The binder covered a patch of a Clostridioides DUF3850 domain-containing protein made up of a helix, an exposed strand edge and the loops beside them.

Target: MIHKLQVDSSTFKDTIKNKSIKIRENKTFLKGDFLILTDACQGYLGIEVNKEIEYVVNLEHGYVEIGIK

Starting binder, a 94-residue minibinder: GTEFRASAEEDGVLVTFLVRPVYERDEKTGIKTIRAEIIDDNDPLGEILYTVKISLEDGKFKVEKLIKKKNLSDPKKKKIEGVINYIKSVLASN

Co-folded model of the target and the binder:
């Protein structure tokens, strides 16, 4: 399955640094799904990541950690 | 780090760069560094246009860039500077 998300800029930039993202979403994410993230902070550049999900960890308070390949 | 794509329009055509960053933080000094290849994603040969090393220490950036492809158009060079500025913003983030 392909998940398209626009995330706040700090969250997006953490994905670039850490190969993972922590978000609070009411969705099911599975290993082998694809994640398309866009940075909500806009200039004239569109910034996106398109990666396969490697792992999913359910965290406290409805957060999920998603690791990308 | 995680590779990302940076896109902008030029004359109605989408110009896309593939950026392959490597992020490091030196725990002893606190210096944050990104080294990255900036690649023409529209070119099937995957030609590297620039390599960059960008460091942040005590709020100051140091930018080292190596132009791997000569004769880039001025609009394309400007878009690459936008990518470098985006990388700076990644380094400056929490």
């Amino acid at each position: 399955m392909i998940h398209k998300l626009q995330v706040d800029s700090s969250t997006f930039k953490d994905t670039i640094k850490n190969k993972s993202i922590k978000i609070r979403e009411n969705k099911t994410f599975l290993k082998g799904d694809f994640l398309i993230l866009t940075d909500a902070c806009q200039g004239y550049l569109g910034i996106e990541v398109n990666k396969e999900i490697e792992y999913v960890v359910n965290l406290e308070h409805g957060y999920v950690e998603i690791g990308i390949k | 780090g995680t590779e990302f794509r940076a896109s902008a329009e030029e004359d109605g055509v989408l110009v896309t760069f593939l950026v392959r960053p490597v992020y490091e933080r030196d725990e002893k000094t606190g210096i944050k560094t990104i080294r990255a290849e900036i690649i023409d994603d529209n070119d099937p040969l995957g030609e590297i246009l620039y390599t960059v090393k960008i460091s942040l220490e005590d709020g100051k950036f140091k930018v080292e860039k190596l132009i791997k492809k000569k004769n880039l158009s001025d609009p394309k060079k400007k878009k690459i500077e936008g990518v470098i500025n985006y990388i700076k913003s990644v380094l400056a983030s929490n």

The target's helix ran from Phe12 to Lys17 and its strand from Gly46 to Lys51. All structures and effects here came from a prediction model and may not reflect real binding. Each trial edited the parent, the best binder so far, and its edits were dropped unless it became the new parent.

## Trial 1

Phe4 to Leu, Ser7 to Thr and Asn71 to Asp were combined. Phe4 had rested on target Ile16 and Ile47, Ser7 had paired backbones with target Gly46, and Asn71 had no steady contact. The predicted outcome was a loss of binding. Leu4 traded target Ile47 for Val49, and Thr7 paired with target Leu45 instead, suggesting a shifted strand.

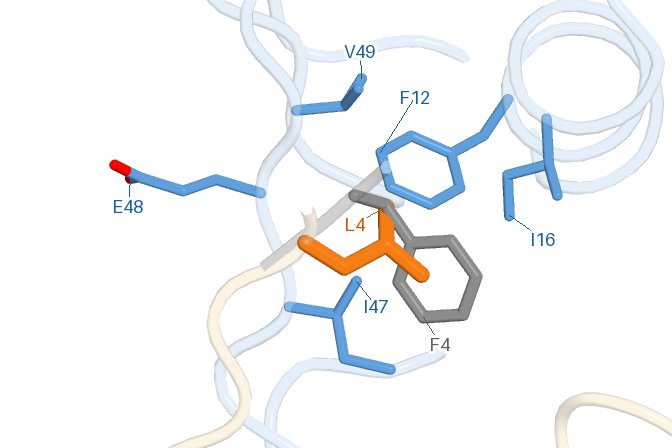
Phe4 to Leu near target Ile16, Ile47 and Val49, with the old side chain gray, the new orange and target residues blue. Here and below, any dashes link polar atoms that lie close in one sampled model; only those that persist from model to model count as bonds in the text.

## Trial 2

The edits were Phe4 to Arg, Ser7 to Phe and Tyr86 to Asp. Phe4 and Ser7 had lined the target's strand, while helical Tyr86 had packed against target Phe12, Lys13, Ile16, Asp39 and Ile47, hydrogen-bonding to Asp39. The modelled complex formed far less readily. No reliable pose emerged, plausibly because charges had entered a greasy patch, with Asp86 also facing an acid.

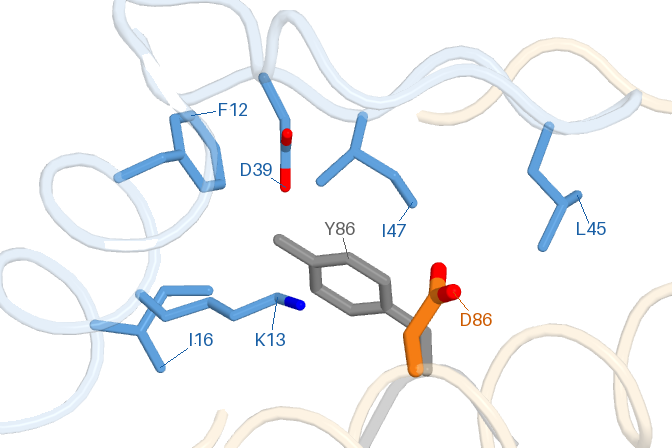
Tyr86 to Asp, laid onto the parent's pose, near target Phe12, Lys13, Asp39 and Ile47.

## Trial 3

Ser7 to Thr, at the pairing with target Gly46, accompanied Val22 to Asp, which had no lasting contact. The predicted effect on binding was essentially null. Thr7 kept the pairing, which needed only backbone atoms.

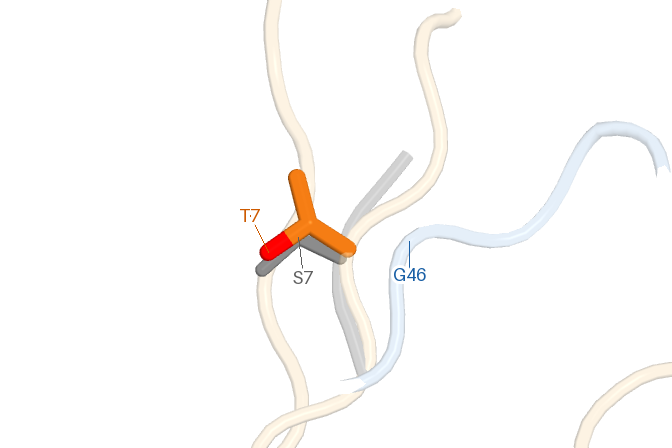
Ser7 to Thr beside target Gly46.

## Trial 4

Ser7 to Thr, opposite target Gly46, now joined Glu10 to Val, a strand position without steady contact. The pair was expected to lower affinity. The pairing survived, while binder Thr2 and Glu3 lost contacts, with no evident link to either edit.

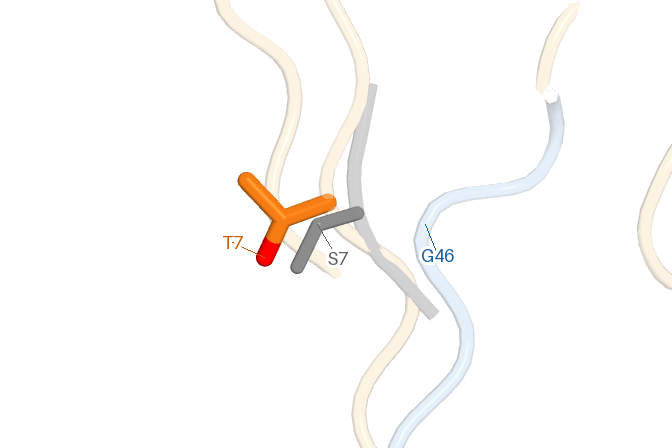
Ser7 to Thr opposite target Gly46.

## Trial 5

Glu9 to Ile and Lys76 to Gln replaced strand and helix residues that had no regular target partner. Under these edits, predicted affinity went down sharply. Neither new residue engaged the target. Binder Thr2 and Glu3 slipped as in trial 4, which did not explain so large a drop.

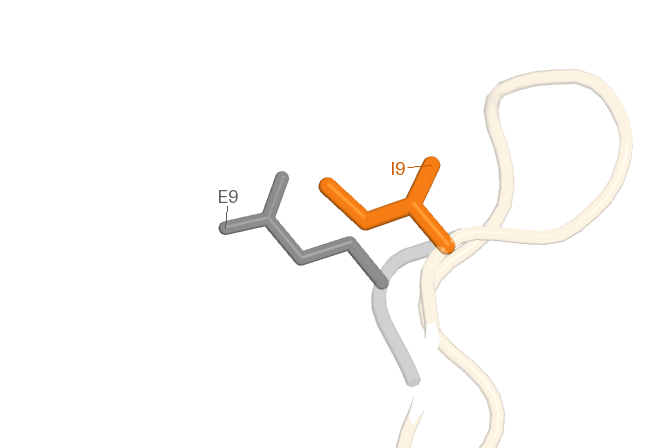
Glu9 to Ile, with no target residue close enough to draw.

## Trial 6

Gly1 to Ser, Phe4 to Leu and Ala8 to Ser came together. Gly1 had grazed target Ile16, Lys17 and Lys19, Phe4 had covered Ile16 and Ile47, and Ala8 had brushed Tyr44 and Leu45. The computed outcome was a gain in binding, and this became the parent.

Leu4 nestled among target Phe12, Ile16, Ile47 and Val49. Ser1's backbone hydrogen-bonded to target Lys51, while Ser8 bonded to the target's Tyr44 backbone and leaned on Leu45. The serines may have anchored both ends of the strand; Leu4 had not sufficed in trial 1.

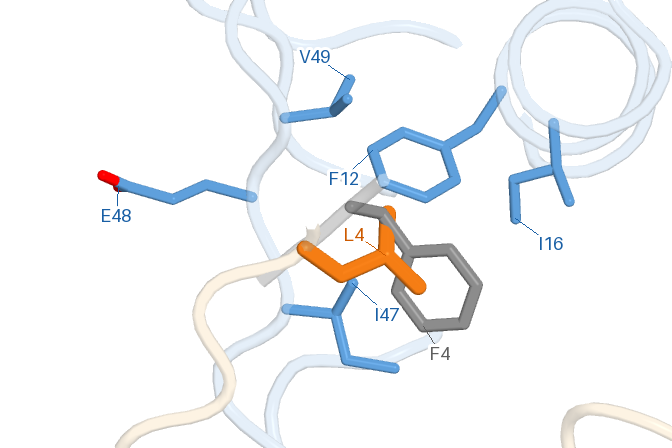
Phe4 to Leu among target Phe12, Ile16, Ile47 and Val49.

## Trial 7

Lys79 to Met and Gly82 to Met altered the binder's helix. Lys79 had hydrogen-bonded to the backbone of target Leu45, a residue Gly82 scarcely reached. The modelled complex formed more readily, and both edits were kept. The methionines packed against Leu45, probably burying it under flexible, nonpolar side chains. Binder Arg5 also gained a salt bridge to target Glu48.

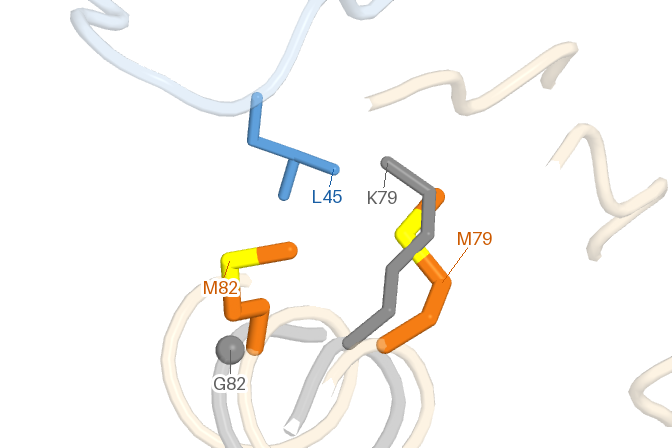
Lys79 to Met and Gly82 to Met beside target Leu45.

## Trial 8

Glu3 to Arg accompanied Val90 to Ile. Glu3 had skimmed target Glu48, Val49 and Asn50, and Val90 had sat against target Lys13, Ile16 and Lys17. The predicted effect on binding was unfavorable. Both positions kept their partners, but binder Ser1 lost its bond to target Lys51, for no clear reason.

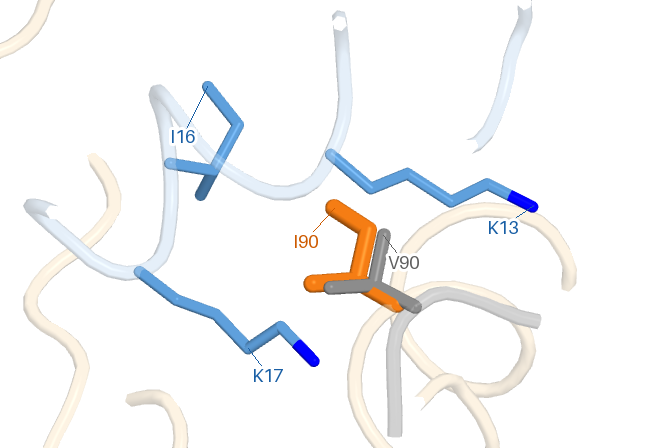
Val90 to Ile near target Lys13, Ile16 and Lys17.

## Trial 9

Ser55 to Thr changed a residue without steady contact, and Met79 to Phe one lying on target Leu45. The edits were expected to lower affinity greatly. Phe79 still met Leu45, but binder Ser1, Arg5 and Ser8 lost polar contacts. The rigid ring may have nudged the binder out of place.

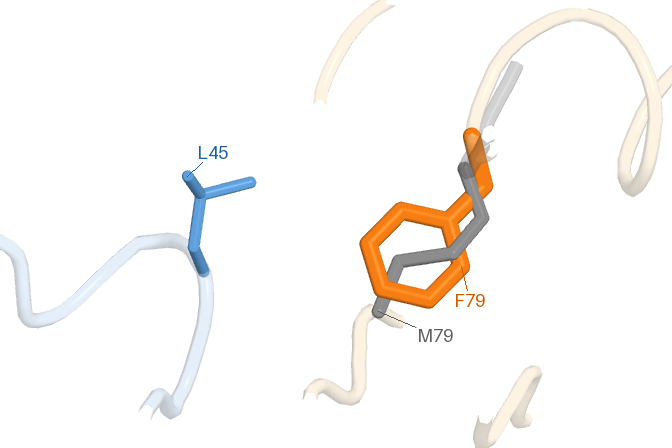
Met79 to Phe beside target Leu45.

## Trial 10

Leu4 to Phe, amid target Phe12, Ile16, Ile47 and Val49, came with Thr51 to Val and Val63 to Thr, neither in steady contact. Predicted affinity fell steeply. Phe4 no longer packed on target Phe12 or Val49, suggesting a poorer fit, though the other edits could have disturbed the binder's sheet.

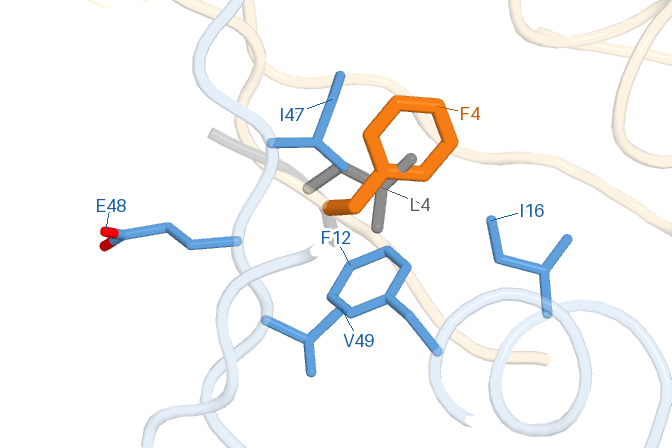
Leu4 to Phe near target Phe12, Ile16, Ile47 and Val49.

## Trial 11

Glu3 to Arg was paired with Tyr86 to Lys. Glu3 had only grazed the target's strand, whereas Tyr86 had lain against target Phe12, Lys13, Gln42 and Ile47 and bonded to Asp39. The predicted outcome was a large loss of binding. The pose became uncertain. Lysine could complement Asp39 in charge, but probably could not replace the ring's packing.

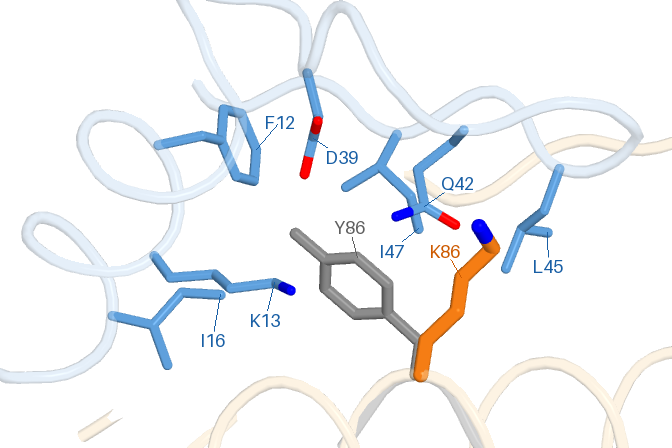
Tyr86 to Lys, laid onto the parent's pose, near target Phe12, Lys13, Asp39 and Ile47.

## Trial 12

Ser7 to Gly and Ser89 to Asp changed residues that had hydrogen-bonded to target Gly46 and Lys13, respectively. The modelled complex formed much less readily. Gly7 kept its pairing, but Asp89 hardly reached Lys13 despite its opposite charge, and binder Tyr86 lost its bond to target Asp39. Glycine may have loosened the strand, or the added acid unsettled the helix's placement.

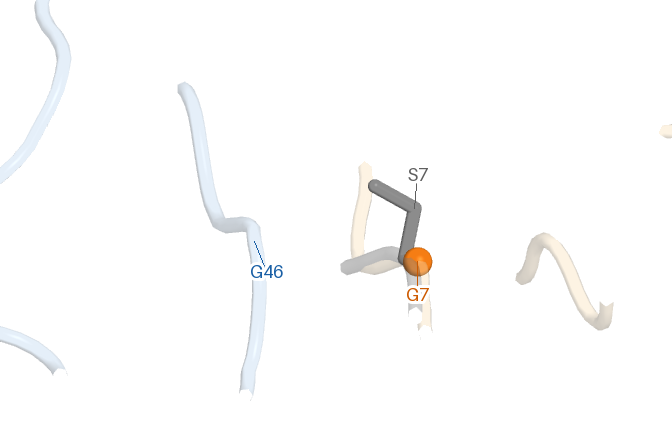
Ser7 to Gly beside target Gly46.

## Trial 13

Tyr86 to Met and Ser89 to Ala replaced the hydrogen-bond partners of target Asp39 and Lys13. The computed effect on binding was strongly unfavorable. Met86 touched target Ile16, Tyr44 and Ile47, and Ala89 touched Tyr44. This packing apparently could not make up for the missing hydroxyls and ring.

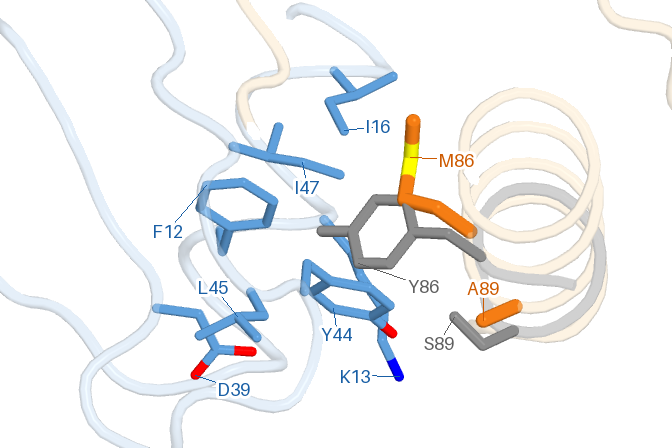
Tyr86 to Met and Ser89 to Ala near target Lys13, Asp39, Tyr44 and Ile47.

## Trial 14

Val90 to Thr accompanied Asn94 to Asp. Val90 had rested on target Lys13, Ile16 and Lys17, and Asn94 had brushed target Asp14, Lys17 and Lys19. The edits were expected to leave affinity about intact. Thr90 kept the packing, probably because it matches valine's shape, and its backbone bonded to Lys17. Asp94 stayed peripheral.

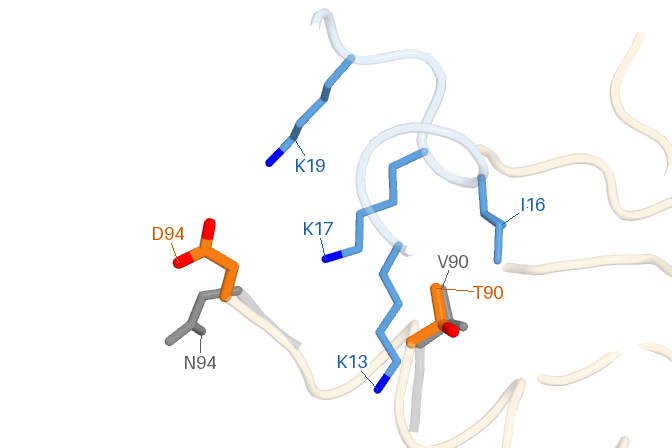
Val90 to Thr and Asn94 to Asp near target Lys13, Ile16, Lys17 and Lys19.

## Trial 15

Glu10 to Val and Gly46 to Arg changed a binder strand and loop, neither position in steady contact with the target. Predicted affinity went up, and both edits were carried forward. Neither new residue found a partner, so the contacts left the gain unexplained. Val10 had also featured in the loss in trial 4.

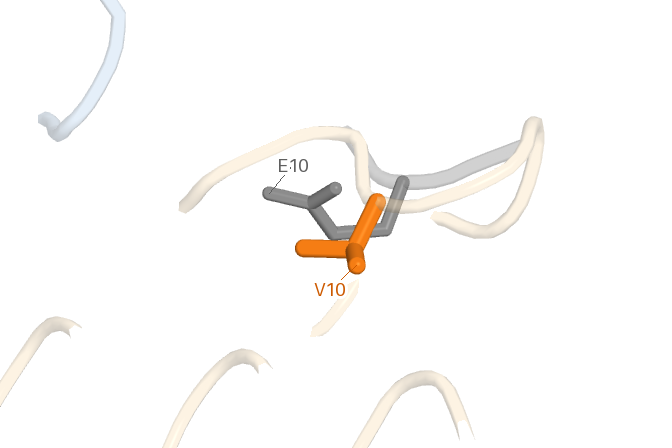
Glu10 to Val, with no target residue near enough to draw.

## Trial 16

Pro21 to Ala joined Val90 to Ile. Both old residues had touched target Ile16, and Val90 also Lys13 and Lys17. The predicted outcome was weaker binding. Ala21 fell short of Ile16, and Ile90 kept its packing but lost the backbone bond to Lys17. Either change could have loosened the hold on the target's helix.

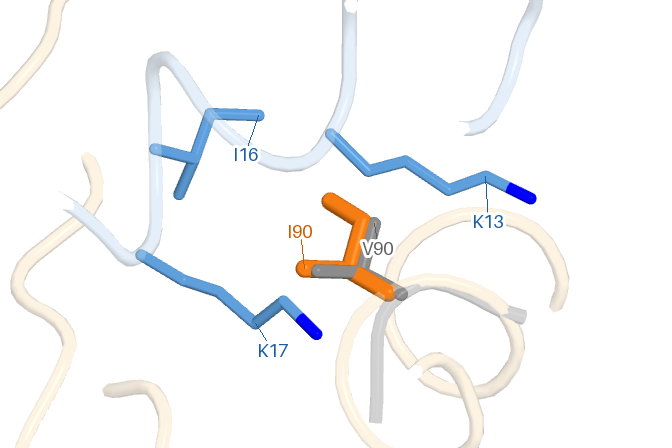
Val90 to Ile beside target Lys13, Ile16 and Lys17.

## Trial 17

Arg5 to His, Ser7 to Glu and Val90 to Ile were combined. Arg5 had paired with and leaned on target Glu48, Ser7 had paired with Gly46, and Val90 had met the target's helix. The modelled complex formed less readily. Both strand pairings held, but His5 lost the packing and Ile90 the bond to target Lys17. Every Ile90 variant had fared worse, hinting at crowding, though the edit was never isolated.

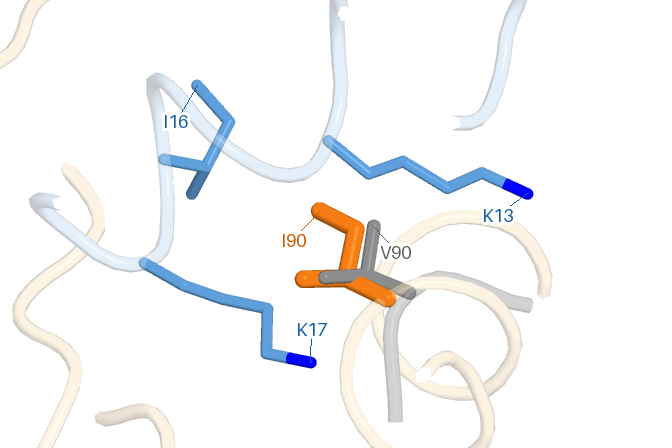
Val90 to Ile against target Lys13, Ile16 and Lys17.

## Trial 18

Ala6 to Asn came with Ser93 to Glu. Ala6 had skimmed target Leu45, Gly46 and Ile47, and Ser93 had hydrogen-bonded to target Lys17. The predicted effect on binding was very unfavorable. Glu93 reached target Ser10 and salt-bridged to Lys13, but its side chain no longer bonded to Lys17. Asn6 pressed on target Ile47, and binder Tyr86 lost its bond to target Asp39. Burying a polar amide may have outweighed the new contacts.

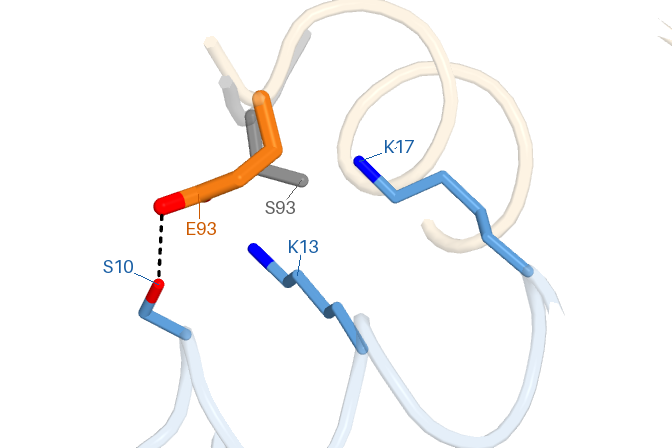
Ser93 to Glu near target Ser10, Lys13 and Lys17.

## Trial 19

Leu4 to Phe and Ala6 to Glu altered the binder's first strand. Leu4 had sat among target Phe12, Ile16, Ile47 and Val49, and Ala6 had lightly met Leu45 through Ile47. The pair was expected to lower affinity severely. Phe4 retained only Ile16, Glu6 lay against nonpolar Ile47, and binder Ser1 and Ser8 lost their bonds. Bulk and buried charge probably pried the strands apart.

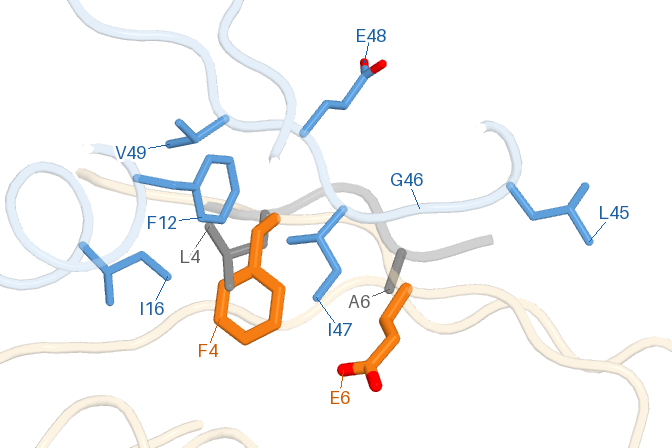
Leu4 to Phe and Ala6 to Glu near target Phe12, Ile16, Ile47 and Val49.

## What the predictions favored

The best design came from trial 15 and retained the edits of trials 6 and 7. It had a confidently modelled interface and was predicted to bind far better than the start.

Final binder: STELRASSEVDGVLVTFLVRPVYERDEKTGIKTIRAEIIDDNDPLREILYTVKISLEDGKFKVEKLIKKKNLSDPKKKMIEMVINYIKSVLASN

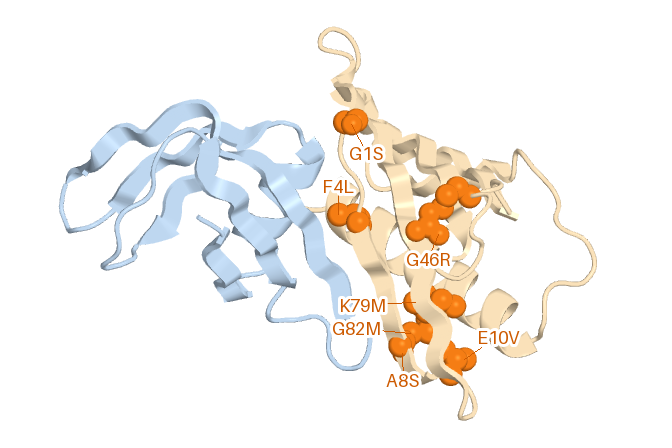
The final complex, target pale blue and binder pale orange, with side chains that differ from the start as orange spheres.

The predictions favored a binder strand paired with target Gly46 and Glu48 through positions 7 and 5. Along it they preferred leucine at 4 for the target's hydrophobic patch, small alanine at 6, and serines at 1 and 8 reaching target Lys51 and the Tyr44 backbone.

On the binder's helix, they favored flexible methionines at 79 and 82 over target Leu45, tyrosine at 86 for packing and bonding to target Asp39, and a valine-sized residue at 90. Serines at 89 and 93 supplied hydrogen bonds to target Lys13 and Lys17, and Pro21 helped cover target Ile16.

Since edits always came in groups, the cautions remained inferences: avoid replacing Tyr86, putting charge or polar bulk at 4 or 6, and enlarging Leu4, Met79 or Val90.